Substitutions in a minibinder against the HRDC domain of ribonuclease D

The target is the HRDC domain of ribonuclease D from Desulfotalea psychrophila.

Target sequence: DRKSIGVAQEIATWREQKARELNRPRGHVIKDDILLEIAAIRPTRPEELANTAISTKAAERYGNDICQATARALNKKEVD

Starting binder sequence: MRKLSPAEEKELQKLINETTAKIEDIDDKSEALGGTPEARAEAMRQIRALVAEVASKLPPAMAEHFVDYMMN

In silico complex, binder last:
Amino acid sequence: DRKSIGVAQEIATWREQKARELNRPRGHVIKDDILLEIAAIRPTRPEELANTAISTKAAERYGNDICQATARALNKKEVD
Amino acid sequence: MRKLSPAEEKELQKLINETTAKIEDIDDKSEALGGTPEARAEAMRQIRALVAEVASKLPPAMAEHFVDYMMN
């Protein structure tokens, strides 16, 4: 839906920045398929990531950032 | 790339899961060394070598899919 699309866009934007910081391909931060699964649940708390295929280590590394990106998406006006 | 059969997809997913766990171990060791530029470069060298080694044992179509997934 539109909210999940916005969440996916915010997580993808964060992922691009993180990938540049780490000098790694974006898929080494979070794979596309897992990113979309996460966006569909719109997690506001890190523990909600356990409902996706994200690894425990990736959830520990990035869970707070992912939830912050989700919060940013949910607080934005919907783009026409 | 040609489409993979259901059996090939299942085998590929298993290899992806196993390789992902090894990459996470490489990254843990890099972080333990402080995550310096040198440690990160070594981790990426090891990741590239690991992906290439696994791919070398696969039929060409599976190797193409595997490398594309693991290195993007």
């Amino acid at each position: 839906d539109r909210k999940s699309i916005g969440v996916a866009q915010e997580i993808a934007t964060w992922r691009e920045q993180k990938a540049r910081e780490l000098n790694r391909p974006r898929g080494h931060v979070i794979k596309d398929d897992i990113l979309l699964e996460i966006a569909a649940i719109r997690p506001t708390r890190p523990e909600e990531l356990a409902n996706t295929a994200i690894s425990t280590k990736a959830a520990e590394r990035y869970g707070n950032d992912i939830c912050q990106a989700t919060a940013r998406a949910l607080n934005k006006k919907e783009v026409d | 790339m040609r489409k993979l059969s259901p059996a090939e997809e299942k085998e590929l997913q298993k290899l992806i899961n196993e390789t992902t766990a090894k990459i996470e171990d490489i990254d843990d060791k890099s972080e333990a060394l402080g995550g310096t530029p040198e440690a990160r470069a070594e981790a990426m060298r090891q990741i590239r070598a690991l992906v290439a080694e696994v791919a070398s044992k696969l039929p060409p179509a599976m190797a193409e899919h595997f490398v594309d997934y693991m290195m993007n």

All structures and outcomes described here are computed predictions, and no binding was measured.

Computationally, the binder carrying D28Y/M44Q binds far less favorably than its parent, the starting design. In the parent, D28 on helix 1 forms salt bridges with target K57 and R61, and M44 on helix 2 lies against target R24, P25 and H28. The mutant cannot be placed reliably on the target, and the loss cannot be assigned to either substitution alone.

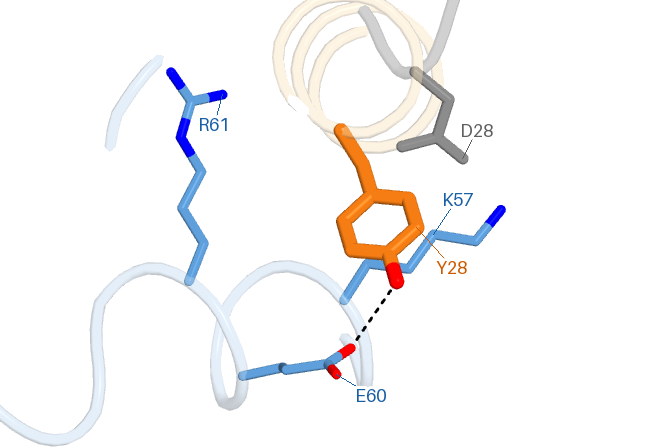
Binder D28Y near target K57, E60 and R61, with the old side chain in gray, the new one in orange and target residues in blue. Dashes in these pictures mark polar contacts in a single prediction; the discussion ignores those that don't recur across predictions.

Benchmarked against the parent, D27Y ranks far higher for predicted binding. On helix 1, the aspartate's salt bridge to target R24 gives way to a tyrosine that rests against target R24 and H28 and hydrogen-bonds to H28. The ring probably suits these flat side chains better than a small carboxylate does. Binder R40 also gains contact with target L22, while D28 stops packing against target K57, and M44 against target R24 and H28. This mutant becomes the parent.

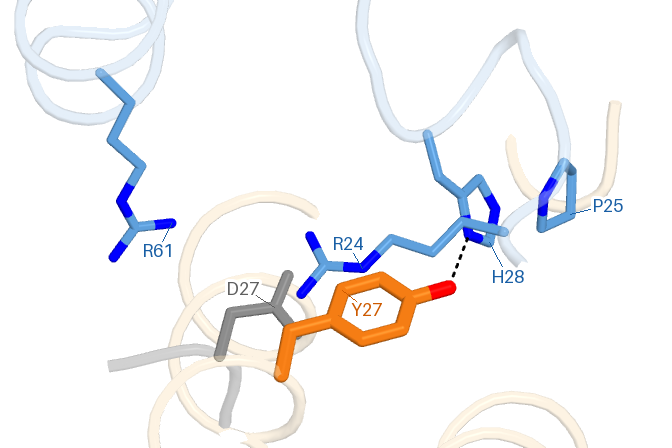
Binder D27Y with target R24, P25, H28 and R61.

The predicted effect of R40Q on binding is slightly favorable. On helix 2, the arginine hydrogen-bonds to the backbone of target E21 and lies against L22, whereas the glutamine packs and hydrogen-bonds with target N23. A shorter, neutral amide may fit this loop residue a little better. R40Q is carried forward with D27Y.

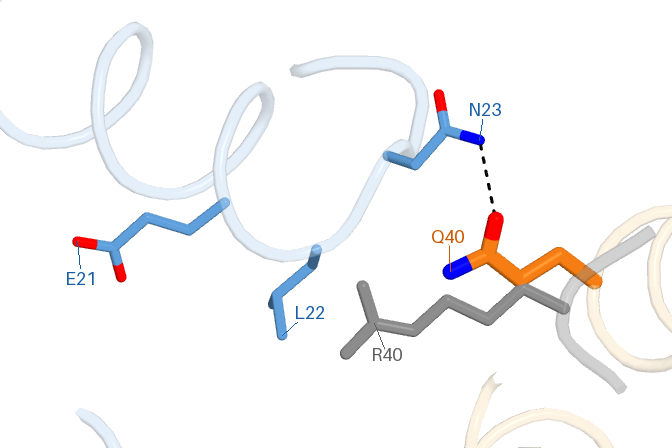
Binder R40Q with target E21, L22 and N23.

Predicted affinity after H65R/M70P is greatly reduced, and no dependable complex emerges. On helix 3 of the parent, H65 has no stable target contact, but the M70 backbone hydrogen-bonds to target H28 and K31. Proline may distort the helix that presents this backbone, although its effect is not separated from that of H65R.

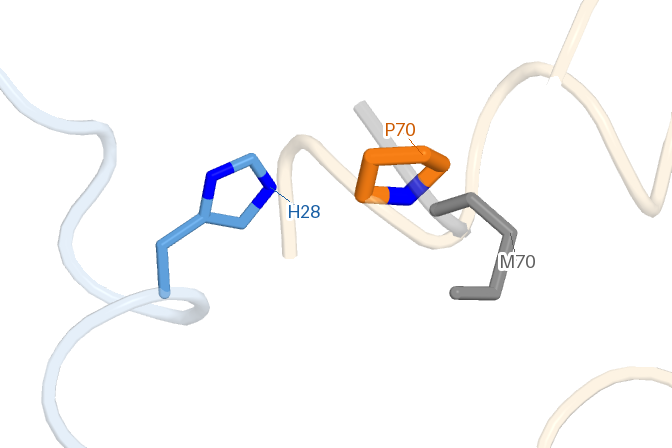
Binder M70P near target H28, with the parent superimposed on the mutant's pose.

Computationally, the Q40R/V67I mutant binds comparably to the parent, which is retained. The restored arginine leaves target N23 for E21 and L22, and a salt bridge between binder E31 and target R24 is lost. Neither valine nor isoleucine at position 67, on helix 3, steadily touches the target. Any advantage of glutamine over arginine appears small.

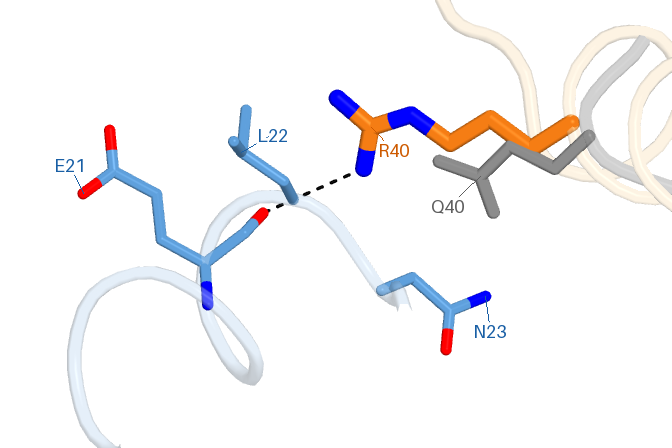
Binder Q40R with target E21, L22 and N23.

Against the parent, Q40S ranks about equally for predicted binding and is not kept. Serine only grazes target N23, which suggests that the glutamine's hydrogen bond is dispensable. The salt bridge to target R61 passes from binder D28 to E31, D28 settles against target K57, and the M70 backbone loses its bond to target K31.

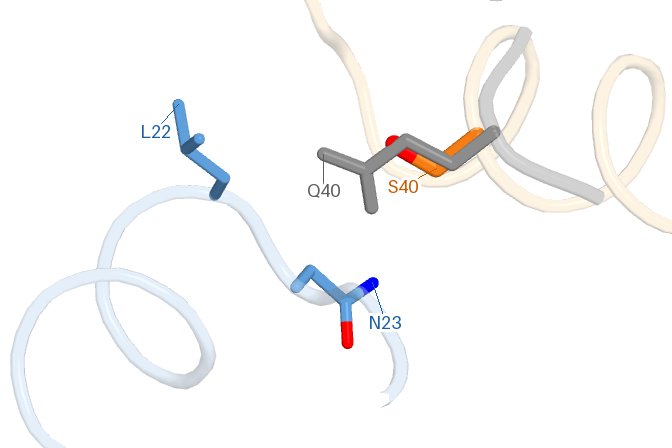
Binder Q40S with target L22 and N23.

The modelled effect of M44L on binding is detrimental. Methionine reaches target P25, whereas leucine makes no lasting contact, and neighboring binder Q40 loses its hold on target N23. Both side chains are hydrophobic, so methionine's length and flexibility probably matter here.

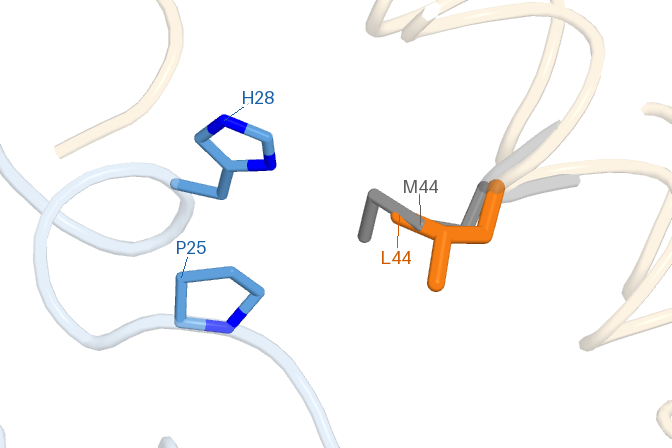
Binder M44L with target P25 and H28.

Expected affinity after Q40Y is reduced. Tyrosine still lies against target N23 and now hydrogen-bonds to its backbone, but binder M44 loses target P25 and the M70 backbone loses target K31. The bulky ring may be accommodated at the expense of the rest of the interface.

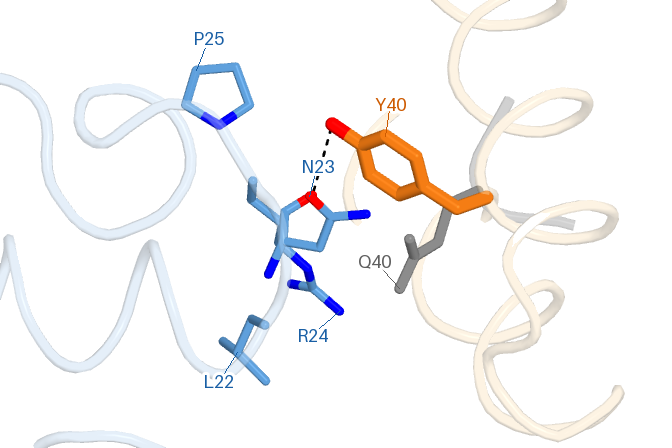
Binder Q40Y with target L22, N23, R24 and P25.

In the model, the binder carrying Q40K binds about as well as the parent, which stays in place. Lysine merely brushes target E21, L22 and N23, without the glutamine's hydrogen bond. As with serine, close contact at this position seems to contribute little.

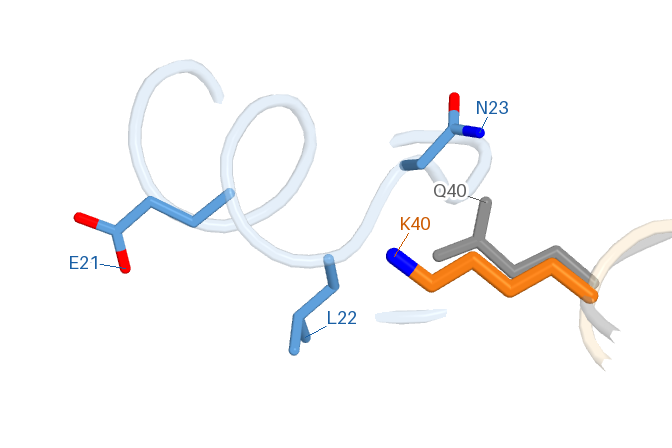
Binder Q40K with target E21, L22 and N23.

Compared with the parent, M71A ranks lower for predicted binding. At the end of helix 3, methionine makes only glancing contact with target H28 and K31, as alanine does with these and P25. Binder Q40 no longer packs against target N23, but these small changes do not readily explain the result.

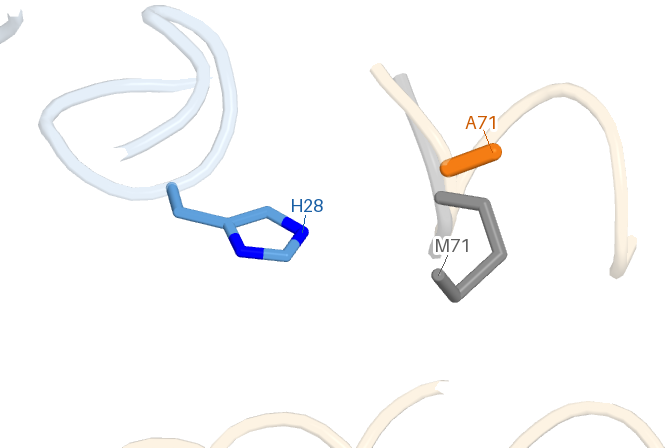
Binder M71A with target H28.

The computed effect of Q40I on binding is roughly neutral, and the parent is retained. Isoleucine keeps the packing against target N23 but has no polar group to form the hydrogen bond. Binder E31 again replaces D28 as the partner of target R61. A modest nonpolar side chain thus appears acceptable at position 40.

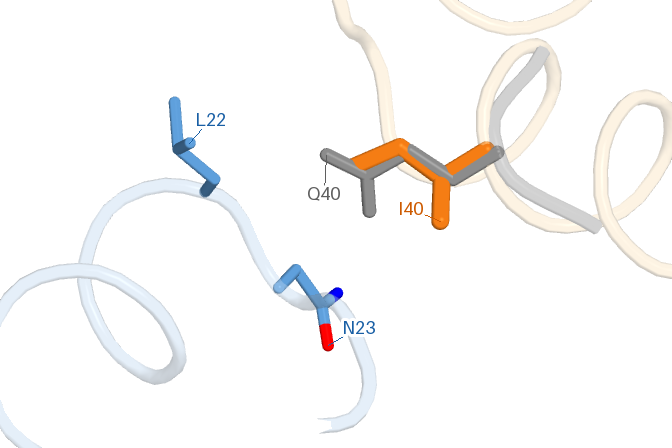
Binder Q40I with target L22 and N23.

Predicted affinity after Y69E falls sharply, and the mutant has no well-defined placement. In the parent, Y69 on helix 3 lies against target K31 and D33, hydrogen-bonds to D33, and bonds to K31 through its backbone. Glutamate removes the ring and would bring a negative charge near target D33, either of which could account for the loss.

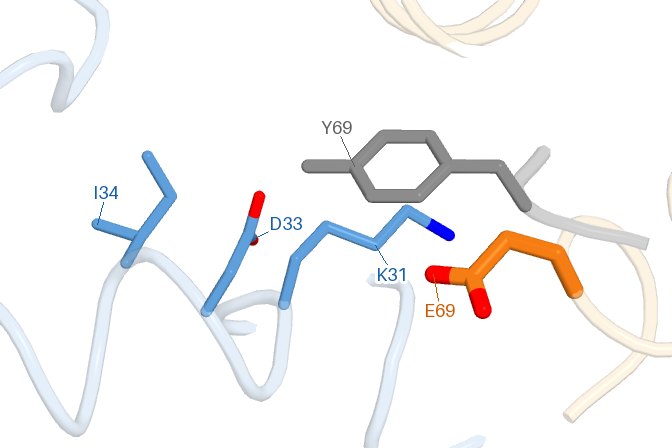
Binder Y69E with target K31, D33 and I34.

Computationally, the Y27E mutant binds far less favorably than the parent and yields no reliable complex. It gives up the tyrosine that covers target R24 and H28 and hydrogen-bonds to H28. Although glutamate could in principle pair with the arginine, an acid seems a poor replacement for the ring, in agreement with the original aspartate.

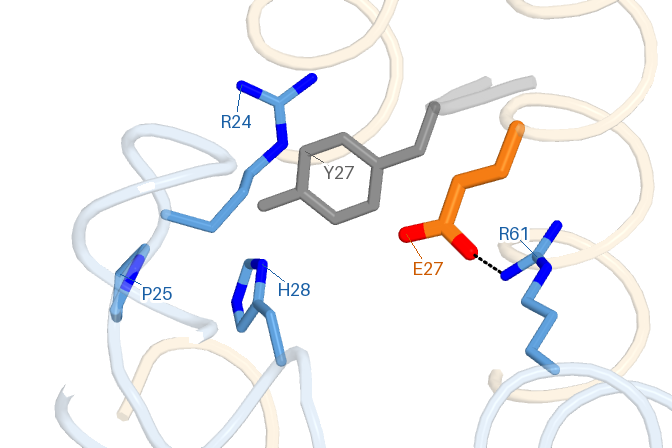
Binder Y27E with target R24, P25, H28 and R61.

Benchmarked against the parent, Y27D/M70I ranks far lower for predicted binding, and its contacts cannot be assigned with confidence. Removing the ring from target R24 and H28 is a likely cause, given the single substitutions at position 27. A β-branched isoleucine might also disturb the backbone bonds from position 70 to target H28 and K31, but its share is unknown.

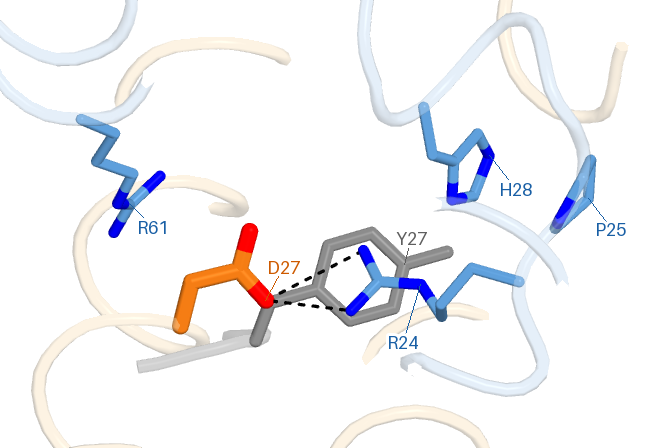
Binder Y27D with target R24, P25, H28 and R61.

The predicted effect of E24K/D25W on binding is strongly detrimental, leaving the binding mode uncertain. On helix 1 of the parent, E24 hydrogen-bonds to target S55 and lies along K57, which D25 only skims. Replacing both acids with a lysine and a bulky ring may introduce repulsion or crowding near target K57, though neither substitution is tested alone.

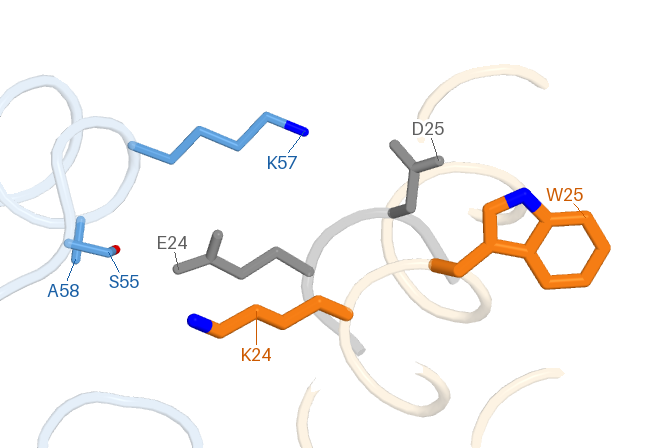
Binder E24K/D25W with target S55, K57 and A58.

Modelled affinity after Y27D/Q40K is greatly reduced, again without a trustworthy complex. The mutant lacks both the tyrosine on target R24 and H28 and the glutamine on target N23. Because Q40K alone is about neutral, Y27D is the probable cause.

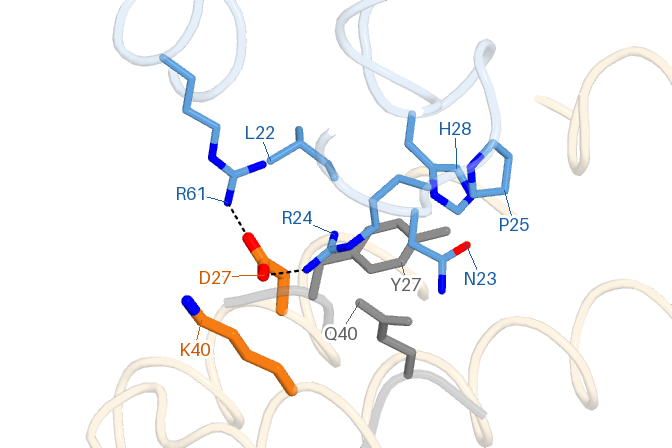
Binder Y27D/Q40K with target L22, N23, R24, P25, H28 and R61.

Computationally, the binder carrying L50I/M70Q binds less favorably than the parent. Position 50, on helix 2, has no persistent target contact before or after. Q70 keeps the backbone hydrogen bonds to target H28 and K31, and binder I47 gains contact with H28. The contacts therefore do not explain the decline.

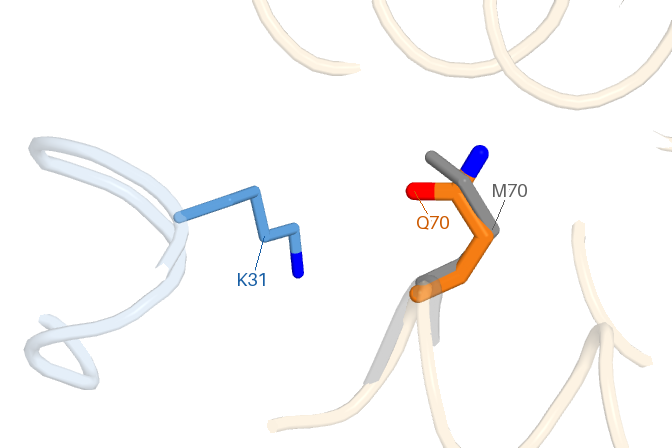
Binder M70Q with target K31.

Against the parent, D28W/N72Q ranks slightly higher for predicted binding, and both substitutions are kept. Tryptophan gives up the aspartate's salt bridges to target K57 and R61 and makes no stable contact of its own, while binder E31 picks up R61, perhaps compensating. In the terminal loop, Q72 preserves the asparagine's backbone-to-backbone hydrogen bond with target G27. The small gain has no clear source in the contacts and cannot be credited to either substitution.

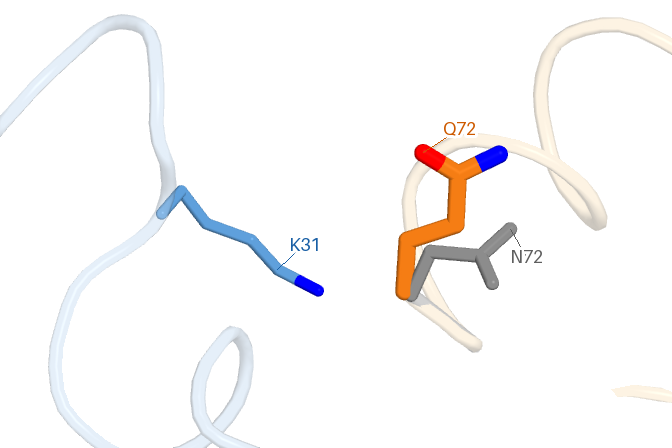
Binder N72Q with target K31.

The best design overall is D27Y/D28W/R40Q/N72Q. It ranks far above the starting design for predicted binding, and its interface is modelled with moderate confidence.

Final binder sequence: MRKLSPAEEKELQKLINETTAKIEDIYWKSEALGGTPEAQAEAMRQIRALVAEVASKLPPAMAEHFVDYMMQ

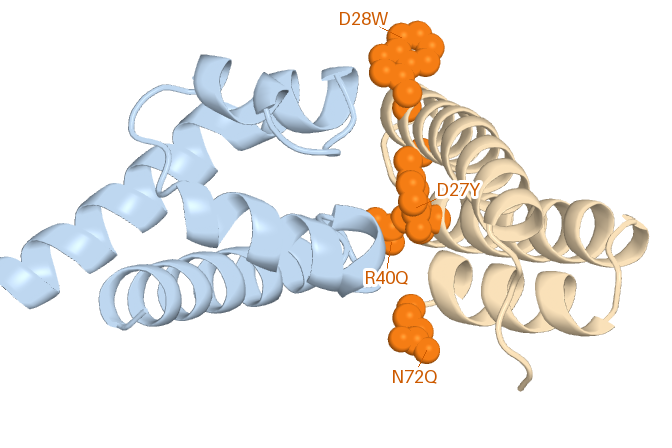
The final complex, with the target in pale blue, the binder in pale orange and side chains that differ from the start as orange spheres.

For this target, the predictions most clearly favor a tyrosine at binder position 27, lying against target R24 and H28 and hydrogen-bonding to H28. They also favor keeping Y69 against target K31 and D33, and they strongly disfavor acids at both positions. The binder's C-terminal backbone, at positions 69, 70 and 72, hydrogen-bonds to target G27, H28 and K31. Methionine is preferred to alanine at 71 and is the safest choice at 70, where proline, isoleucine and glutamine all fare worse, although only tested in double mutants.

On helix 1, the favored design places E24 by target S55 and K57 and pairs E31 with target R24 and R61. The acid at 28 can be given up, at least in D28W/N72Q, whereas E24K/D25W is a combination to avoid. On helix 2, the predictions prefer flexible methionine to leucine at 44 for reaching target P25. Position 40, beside target N23, accepts glutamine, serine, lysine or isoleucine about equally, but a bulky tyrosine there is disfavored.